Scientist: The target is a DUF402 domain-containing protein from Paenibacillus.

Target sequence: MKRKHADRSDWKRIESRDFAIMHQVTEDFSGHVTLLHFHAVRAPLIKKMDGRKLVLADAGYYWMQHFPQGERYSVTTMLNDKEEVVQWYVDICEPPELDERGIPYYDDLYLDVVLLPSGQIFLLDEEELDEALRLGRIAEEQYRLASEEAHKLMEHITELAAVRNGMHDFRKLKPLLRPDPNG

Starting minibinder: SKMKEEIEDLVEEIEDELAVVYLDMPEEKEEEHARLLRRVRDLVKDLKKSPEYAEKVKRPLRRMRKILYDGWSDPTDEEKKEILELMKEILELA

The complexes of target and binder are modeled, so every structure and binding outcome here is a prediction rather than a measurement.

The first variant is D16R+G71A. The binder's D16, in helix 1, has no steady target contact, and G71, in helix 3, only grazes target K2 and K4. Would these mutations be expected to raise or lower binding?

Colleague: Neither; predicted binding stays about level. R16 hydrogen-bonds to the backbone of target I46 and A71 rests on K2, while binder D24 stops packing on target K12. The small gains and loss may cancel, and the starting design remains the running best.

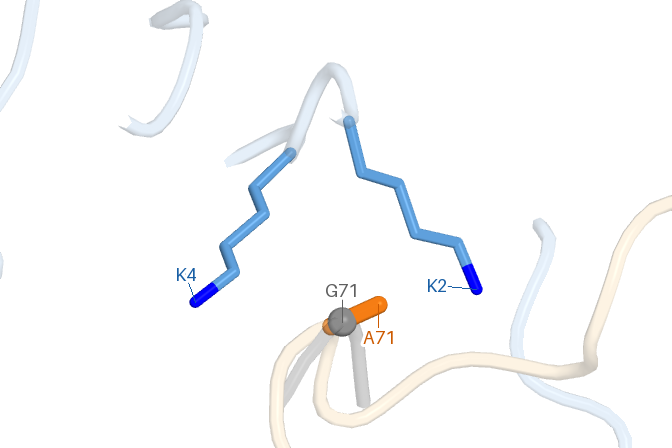
G71A beside target K2 and K4, with the old side chain gray, the new one orange and target residues blue. Throughout, dashed lines are the polar contacts of just the one model drawn; some don't hold up in repeat predictions, and the text doesn't count them.

Scientist: Binder L23, in helix 1, packs against target R42. What consequence does L23M have?

Colleague: Essentially none is predicted. Methionine lies against R42 too, so one greasy side chain seems to stand in for another.

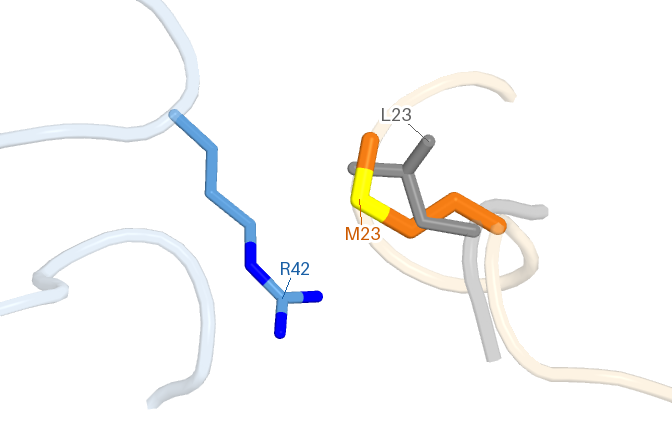
L23M with target R42.

Scientist: Next door, D24 forms salt bridges with target K12 and R42 and packs on K12. Would D24E be expected to hurt how the binder sticks?

Colleague: No, likely no real effect. The longer glutamate loses the salt bridge to K12 but still lies against it and pairs with R42, which may be enough.

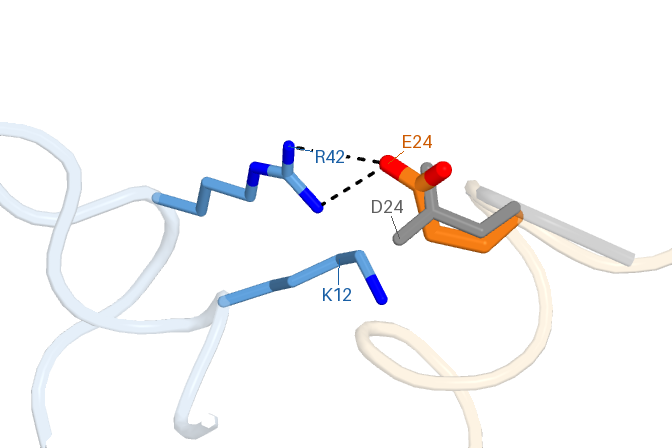
D24E with target K12 and R42.

Scientist: Is L23E, which puts an acid where leucine leans on target R42, predicted to raise or lower binding?

Colleague: Probably neither. A salt bridge to R42 replaces the packing, apparently an even trade. The starting design still stands.

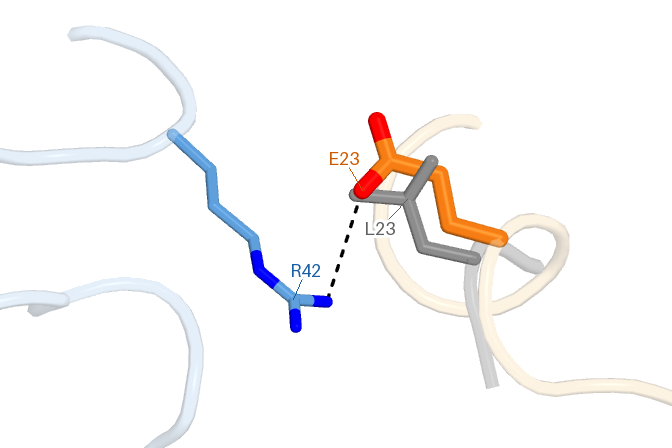
L23E with target R42.

Scientist: D16Y+W72F changes the contact-free D16 and the loop residue W72, which sits against target W11, W63, M78 and Y89. What does that do to predicted binding?

Colleague: Predicted binding becomes stronger, and this is the new running best. Y16 packs on target P44 and hydrogen-bonds to its backbone. F72 keeps all of tryptophan's partners and adds L45. The smaller ring may fit this hydrophobic pocket better, but either mutation could supply the gain.

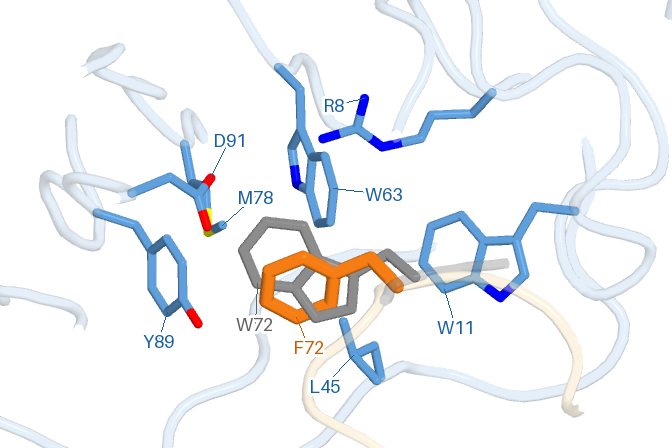
W72F among target W11, L45, W63, M78 and Y89.

Scientist: In that design, L23 only brushes target R42, while the loop residue D74 packs on target W11 and K12 and hydrogen-bonds to the K12 backbone. Would L23W+D74N hurt?

Colleague: Yes, it's predicted to hurt, so we drop it. W23 finds no steady partner. N74 keeps those contacts and adds a backbone hydrogen bond to target K2. Losing a negative charge near K12 could be costly, though the bulky tryptophan might also be responsible.

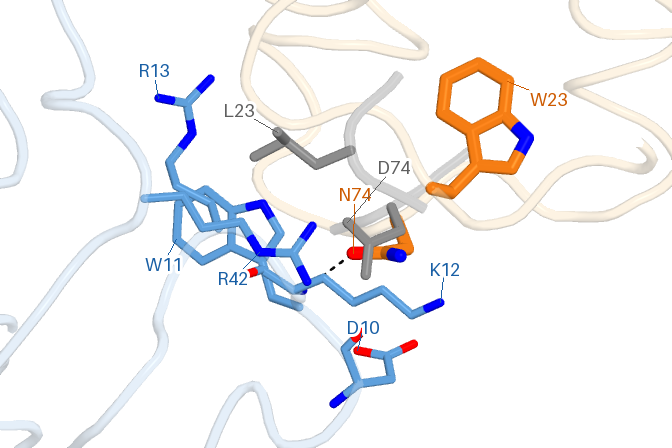
D74N and L23W with target W11, K12 and R42.

Scientist: D9, in helix 1, packs and forms a salt bridge with target K48. D70, in helix 3, sits near the like-charged target D108. Is D9N+D70W expected to raise or lower binding?

Colleague: Neither, most likely, and we keep the running best. N9 hardly reaches K48, while W70 packs on target K2, D108 and Y110 and hydrogen-bonds to D108. Relief from repulsion may offset the lost salt bridge.

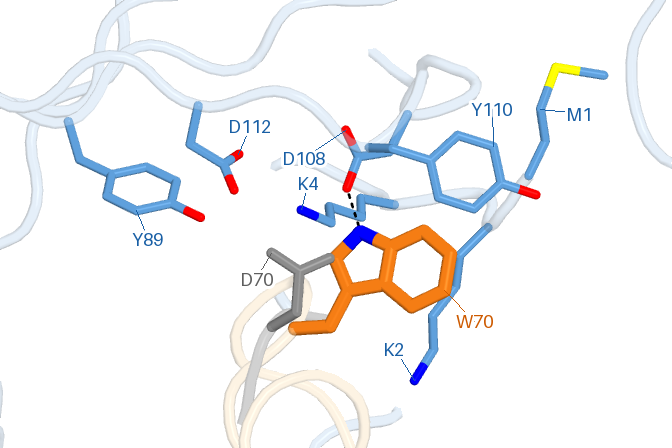
D70W with target K2, D108 and Y110.

Scientist: E17, in helix 1, forms a salt bridge with target R13, and F72 occupies the hydrophobic pocket. What follows from E17Q+F72L?

Colleague: Modeled binding becomes far weaker. Q17 holds R13 through just a hydrogen bond. L72 still touches target W63 and Y89 but loses W11, L45 and M78. An underfilled pocket is a plausible cause, possibly compounded by the missing charge pair.

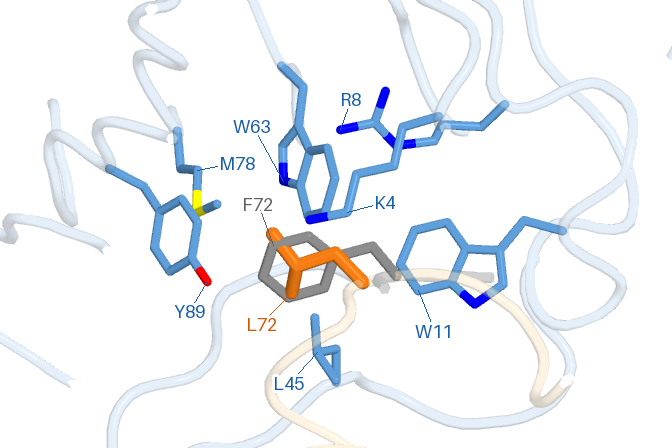
F72L among target W11, L45, W63, M78 and Y89.

Scientist: Would L23F+D70Y hurt? Again, L23 skims target R42 and D70 lies close to target D108.

Colleague: No, little change is expected, so neither mutation is kept. F23 also just skims R42. Y70 packs on target K47, Y89 and L124, and its backbone hydrogen-bonds to K4. Elsewhere, binder R59 loses its salt bridge to target E131, which may cancel any benefit.

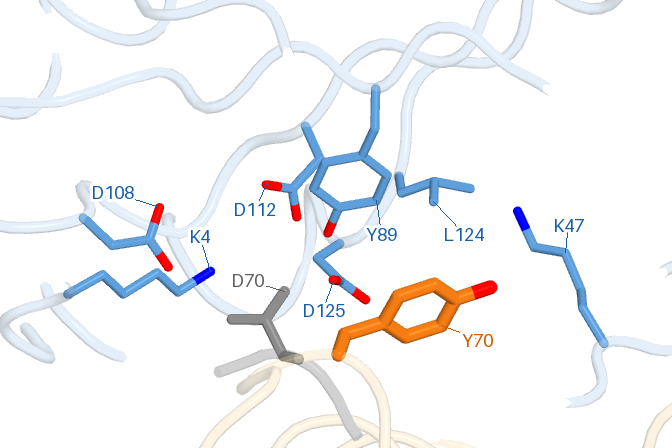
D70Y with target K4, K47, Y89 and L124.

Scientist: Binder S50 lies in a loop with no lasting target contact. Would S50D be expected to raise or lower binding?

Colleague: It is predicted to leave binding unchanged. Aspartate makes no contact either, presumably being too far away for its charge to matter.

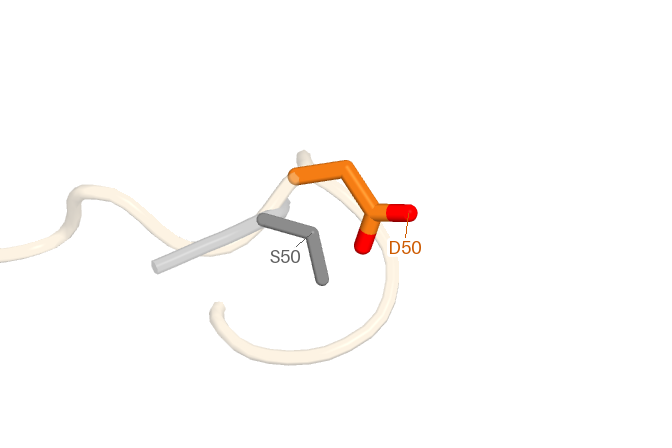
S50D, with no target residue near enough to draw.

Scientist: V20, in helix 1, lightly touches target R13 and A43, and D70 still faces target D108. What is the effect of V20L+D70G?

Colleague: Binding is predicted to strengthen, making this the running best. L20 packs on A43, G70 only grazes target K4 and Y89, and binder D24 regains a salt bridge to target K12. Leucine's reach may help, as may removing an acid from an acidic patch. The variants with tryptophan or tyrosine at 70 also removed it without a net gain, so charge relief may not be the whole explanation.

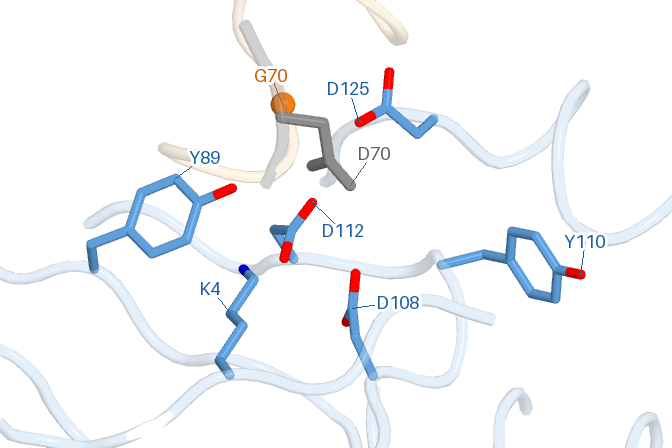
D70G with target K4, Y89 and D108.

Scientist: E13, in helix 1, hydrogen-bonds to the backbone of target K48, and R59, in helix 3, pairs with target E131. Would E13K+R59Y hurt?

Colleague: Yes, it's predicted to hurt badly. K13 only brushes target I46, and Y59 hardly meets E127, E128 or E131. Binder D9 also lets go of K48, and Y16 loses its hydrogen bond to P44. Lysine near the target's own lysines may unsettle helix 1, while tyrosine cannot replace arginine's charge.

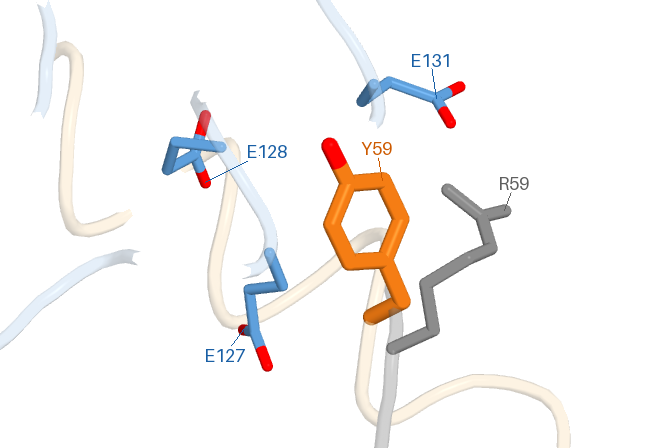
R59Y with target E127, E128 and E131.

Scientist: R65, in helix 3, has no steady partner on the target. Is R65A expected to raise or lower binding?

Colleague: Neither, so it isn't carried forward. Alanine has no partner either, and the small contact shifts nearby seem to balance out.

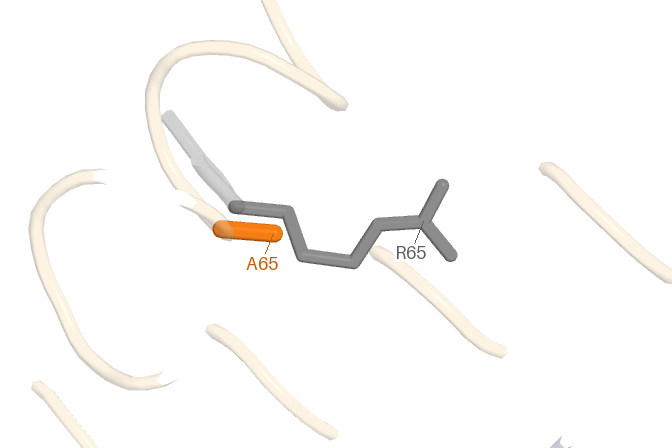
R65A, with no target residue close enough to show.

Scientist: D24E comes up again, now on a running best where D24 bridges target K12 and R42. What consequence does it have here?

Colleague: Predicted binding becomes weaker. E24 keeps R42 but has no contact left with K12, whereas in the starting design it still packed there. That may be why a once neutral swap now carries a cost.

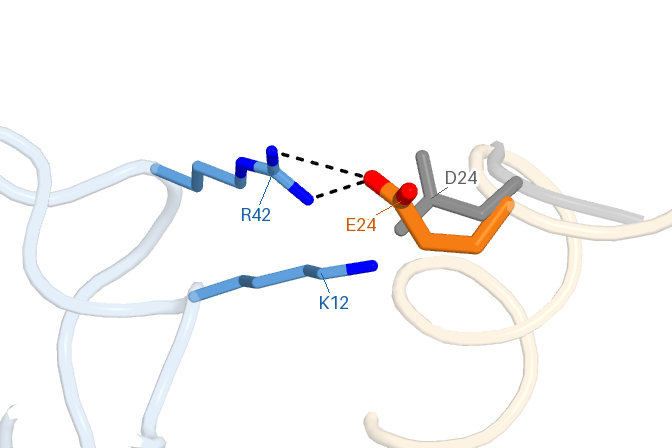
D24E between target K12 and R42.

Scientist: F72 packs on target W11, L45, W63, M78 and Y89, and D74 lies against W11 and K12. Would F72M+D74N hurt?

Colleague: Yes, it's expected to. M72 loses L45, and a flexible chain may suit these aromatic walls less than a ring. N74 adds hydrogen bonds to target K2 and the D10 backbone but lacks the negative charge. Both variants containing D74N fare worse, though neither isolates it.

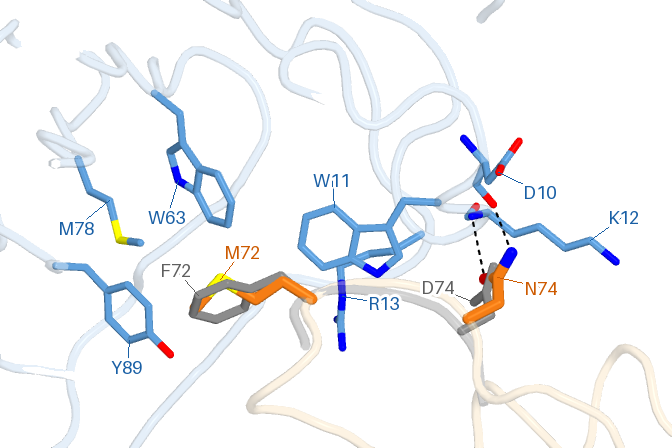
F72M and D74N with target W11, K12, W63, M78 and Y89.

Scientist: Y16 hydrogen-bonds to the backbone of target P44, while binder P26, in a loop, has no steady contact. Is Y16E+P26N predicted to raise or lower binding?

Colleague: Lower it, most likely. Neither new residue holds on to the target, and binder E13 loses its bond to the K48 backbone. Losing tyrosine's contact is a reasonable explanation, although replacing proline could also loosen the loop.

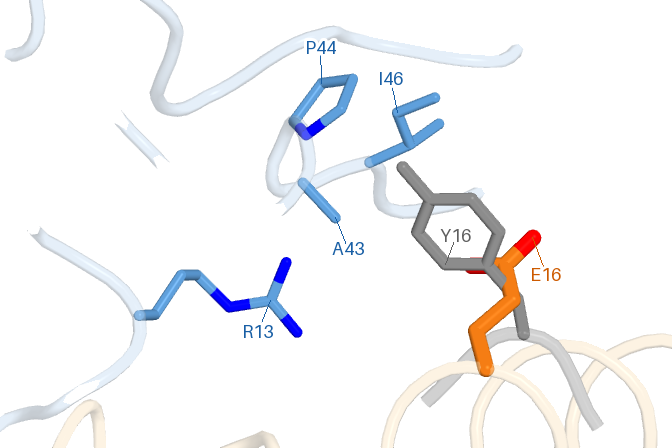
Y16E near target A43, P44 and I46.

Scientist: Y69, in helix 3, packs on target L45 and I46 and hydrogen-bonds to the I46 backbone. What does Y69V do?

Colleague: Modeled binding becomes stronger, so this becomes the running best. Valine gives up those contacts and packs on target K47. The contacts alone don't explain the gain; perhaps the smaller side chain lets the helix settle more comfortably.

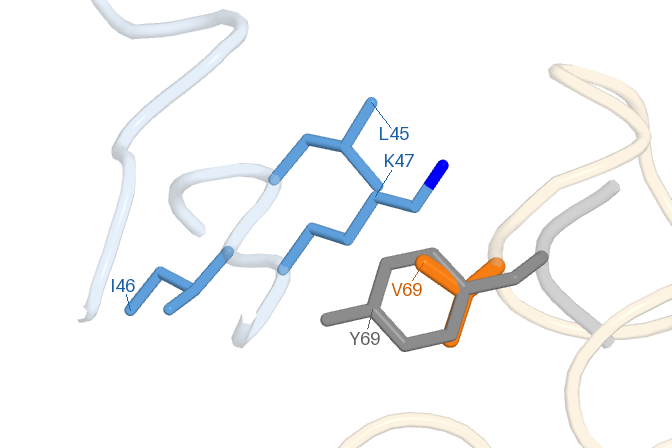
Y69V with target L45, I46 and K47.

Scientist: Y16 now packs on target I46 and still bonds to the P44 backbone, and L20 rests on target A43. Would Y16D+L20V hurt?

Colleague: Yes, it's predicted to hurt. Both positions return to their starting residues: D16 has no steady contact, and V20 shifts to target R42. This suggests that at least one of Y16 and L20 contributes to the earlier gains.

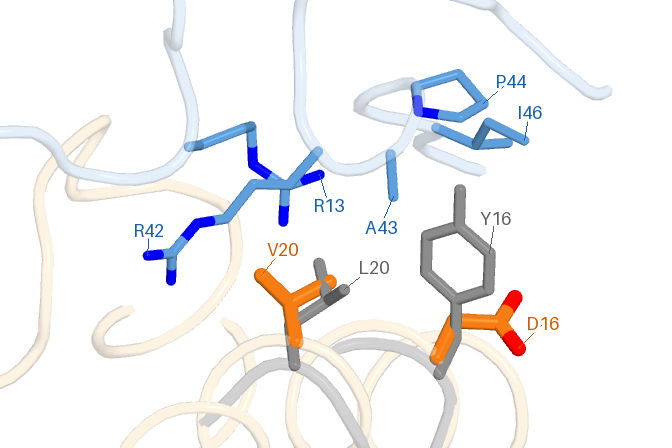
L20V and Y16D with target R42, A43, P44 and I46.

Scientist: Which design is best overall?

Colleague: The one carrying D16Y+V20L+Y69V+D70G+W72F. It is predicted to bind far better than the starting design, with a confidently modeled interface.

Its sequence is: SKMKEEIEDLVEEIEYELALVYLDMPEEKEEEHARLLRRVRDLVKDLKKSPEYAEKVKRPLRRMRKILVGGFSDPTDEEKKEILELMKEILELA

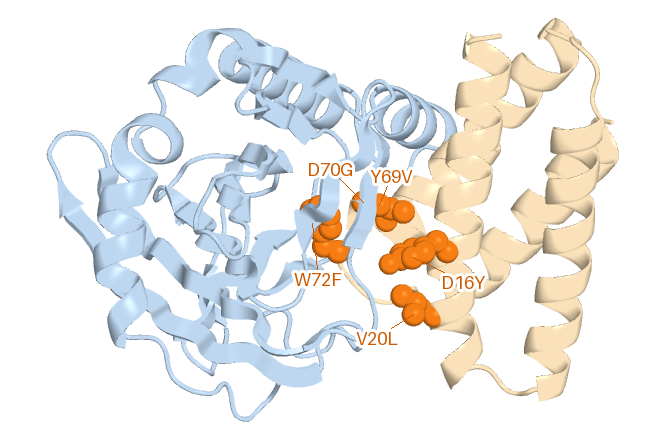
The whole final complex, with the target pale blue, the binder pale orange and side chains that differ from the start as orange spheres.

Scientist: What does this target want from a binder?

Colleague: The predictions favor an aromatic ring at binder position 72, with phenylalanine filling the pocket of target W11, L45, L56, W63, M78 and Y89. They also favor tyrosine at 16 and leucine at 20 against the target's stretch from A43 to I46, and small residues at 69 and 70. Only Y69V shows its benefit in isolation.

Around that core, the favored design matches charges. Binder D9, E12 and E13 meet target K48, E17 meets R13, D24 bridges K12 and R42, D74 lies against K12, and E79 pairs with K2. Binder R62, R63 and K66 answer the acidic target residues E127, E128, D112 and D125, though those three binder positions are never varied.

Positions 50 and 65 tolerate the swaps tried, as does 23, with tryptophan in doubt. The predictions argue against leucine or methionine at 72, acids at 16, glutamate at 24 in the improved binder, and removing the charges at 13, 17, 59 or 74, although most of those warnings come from paired mutations.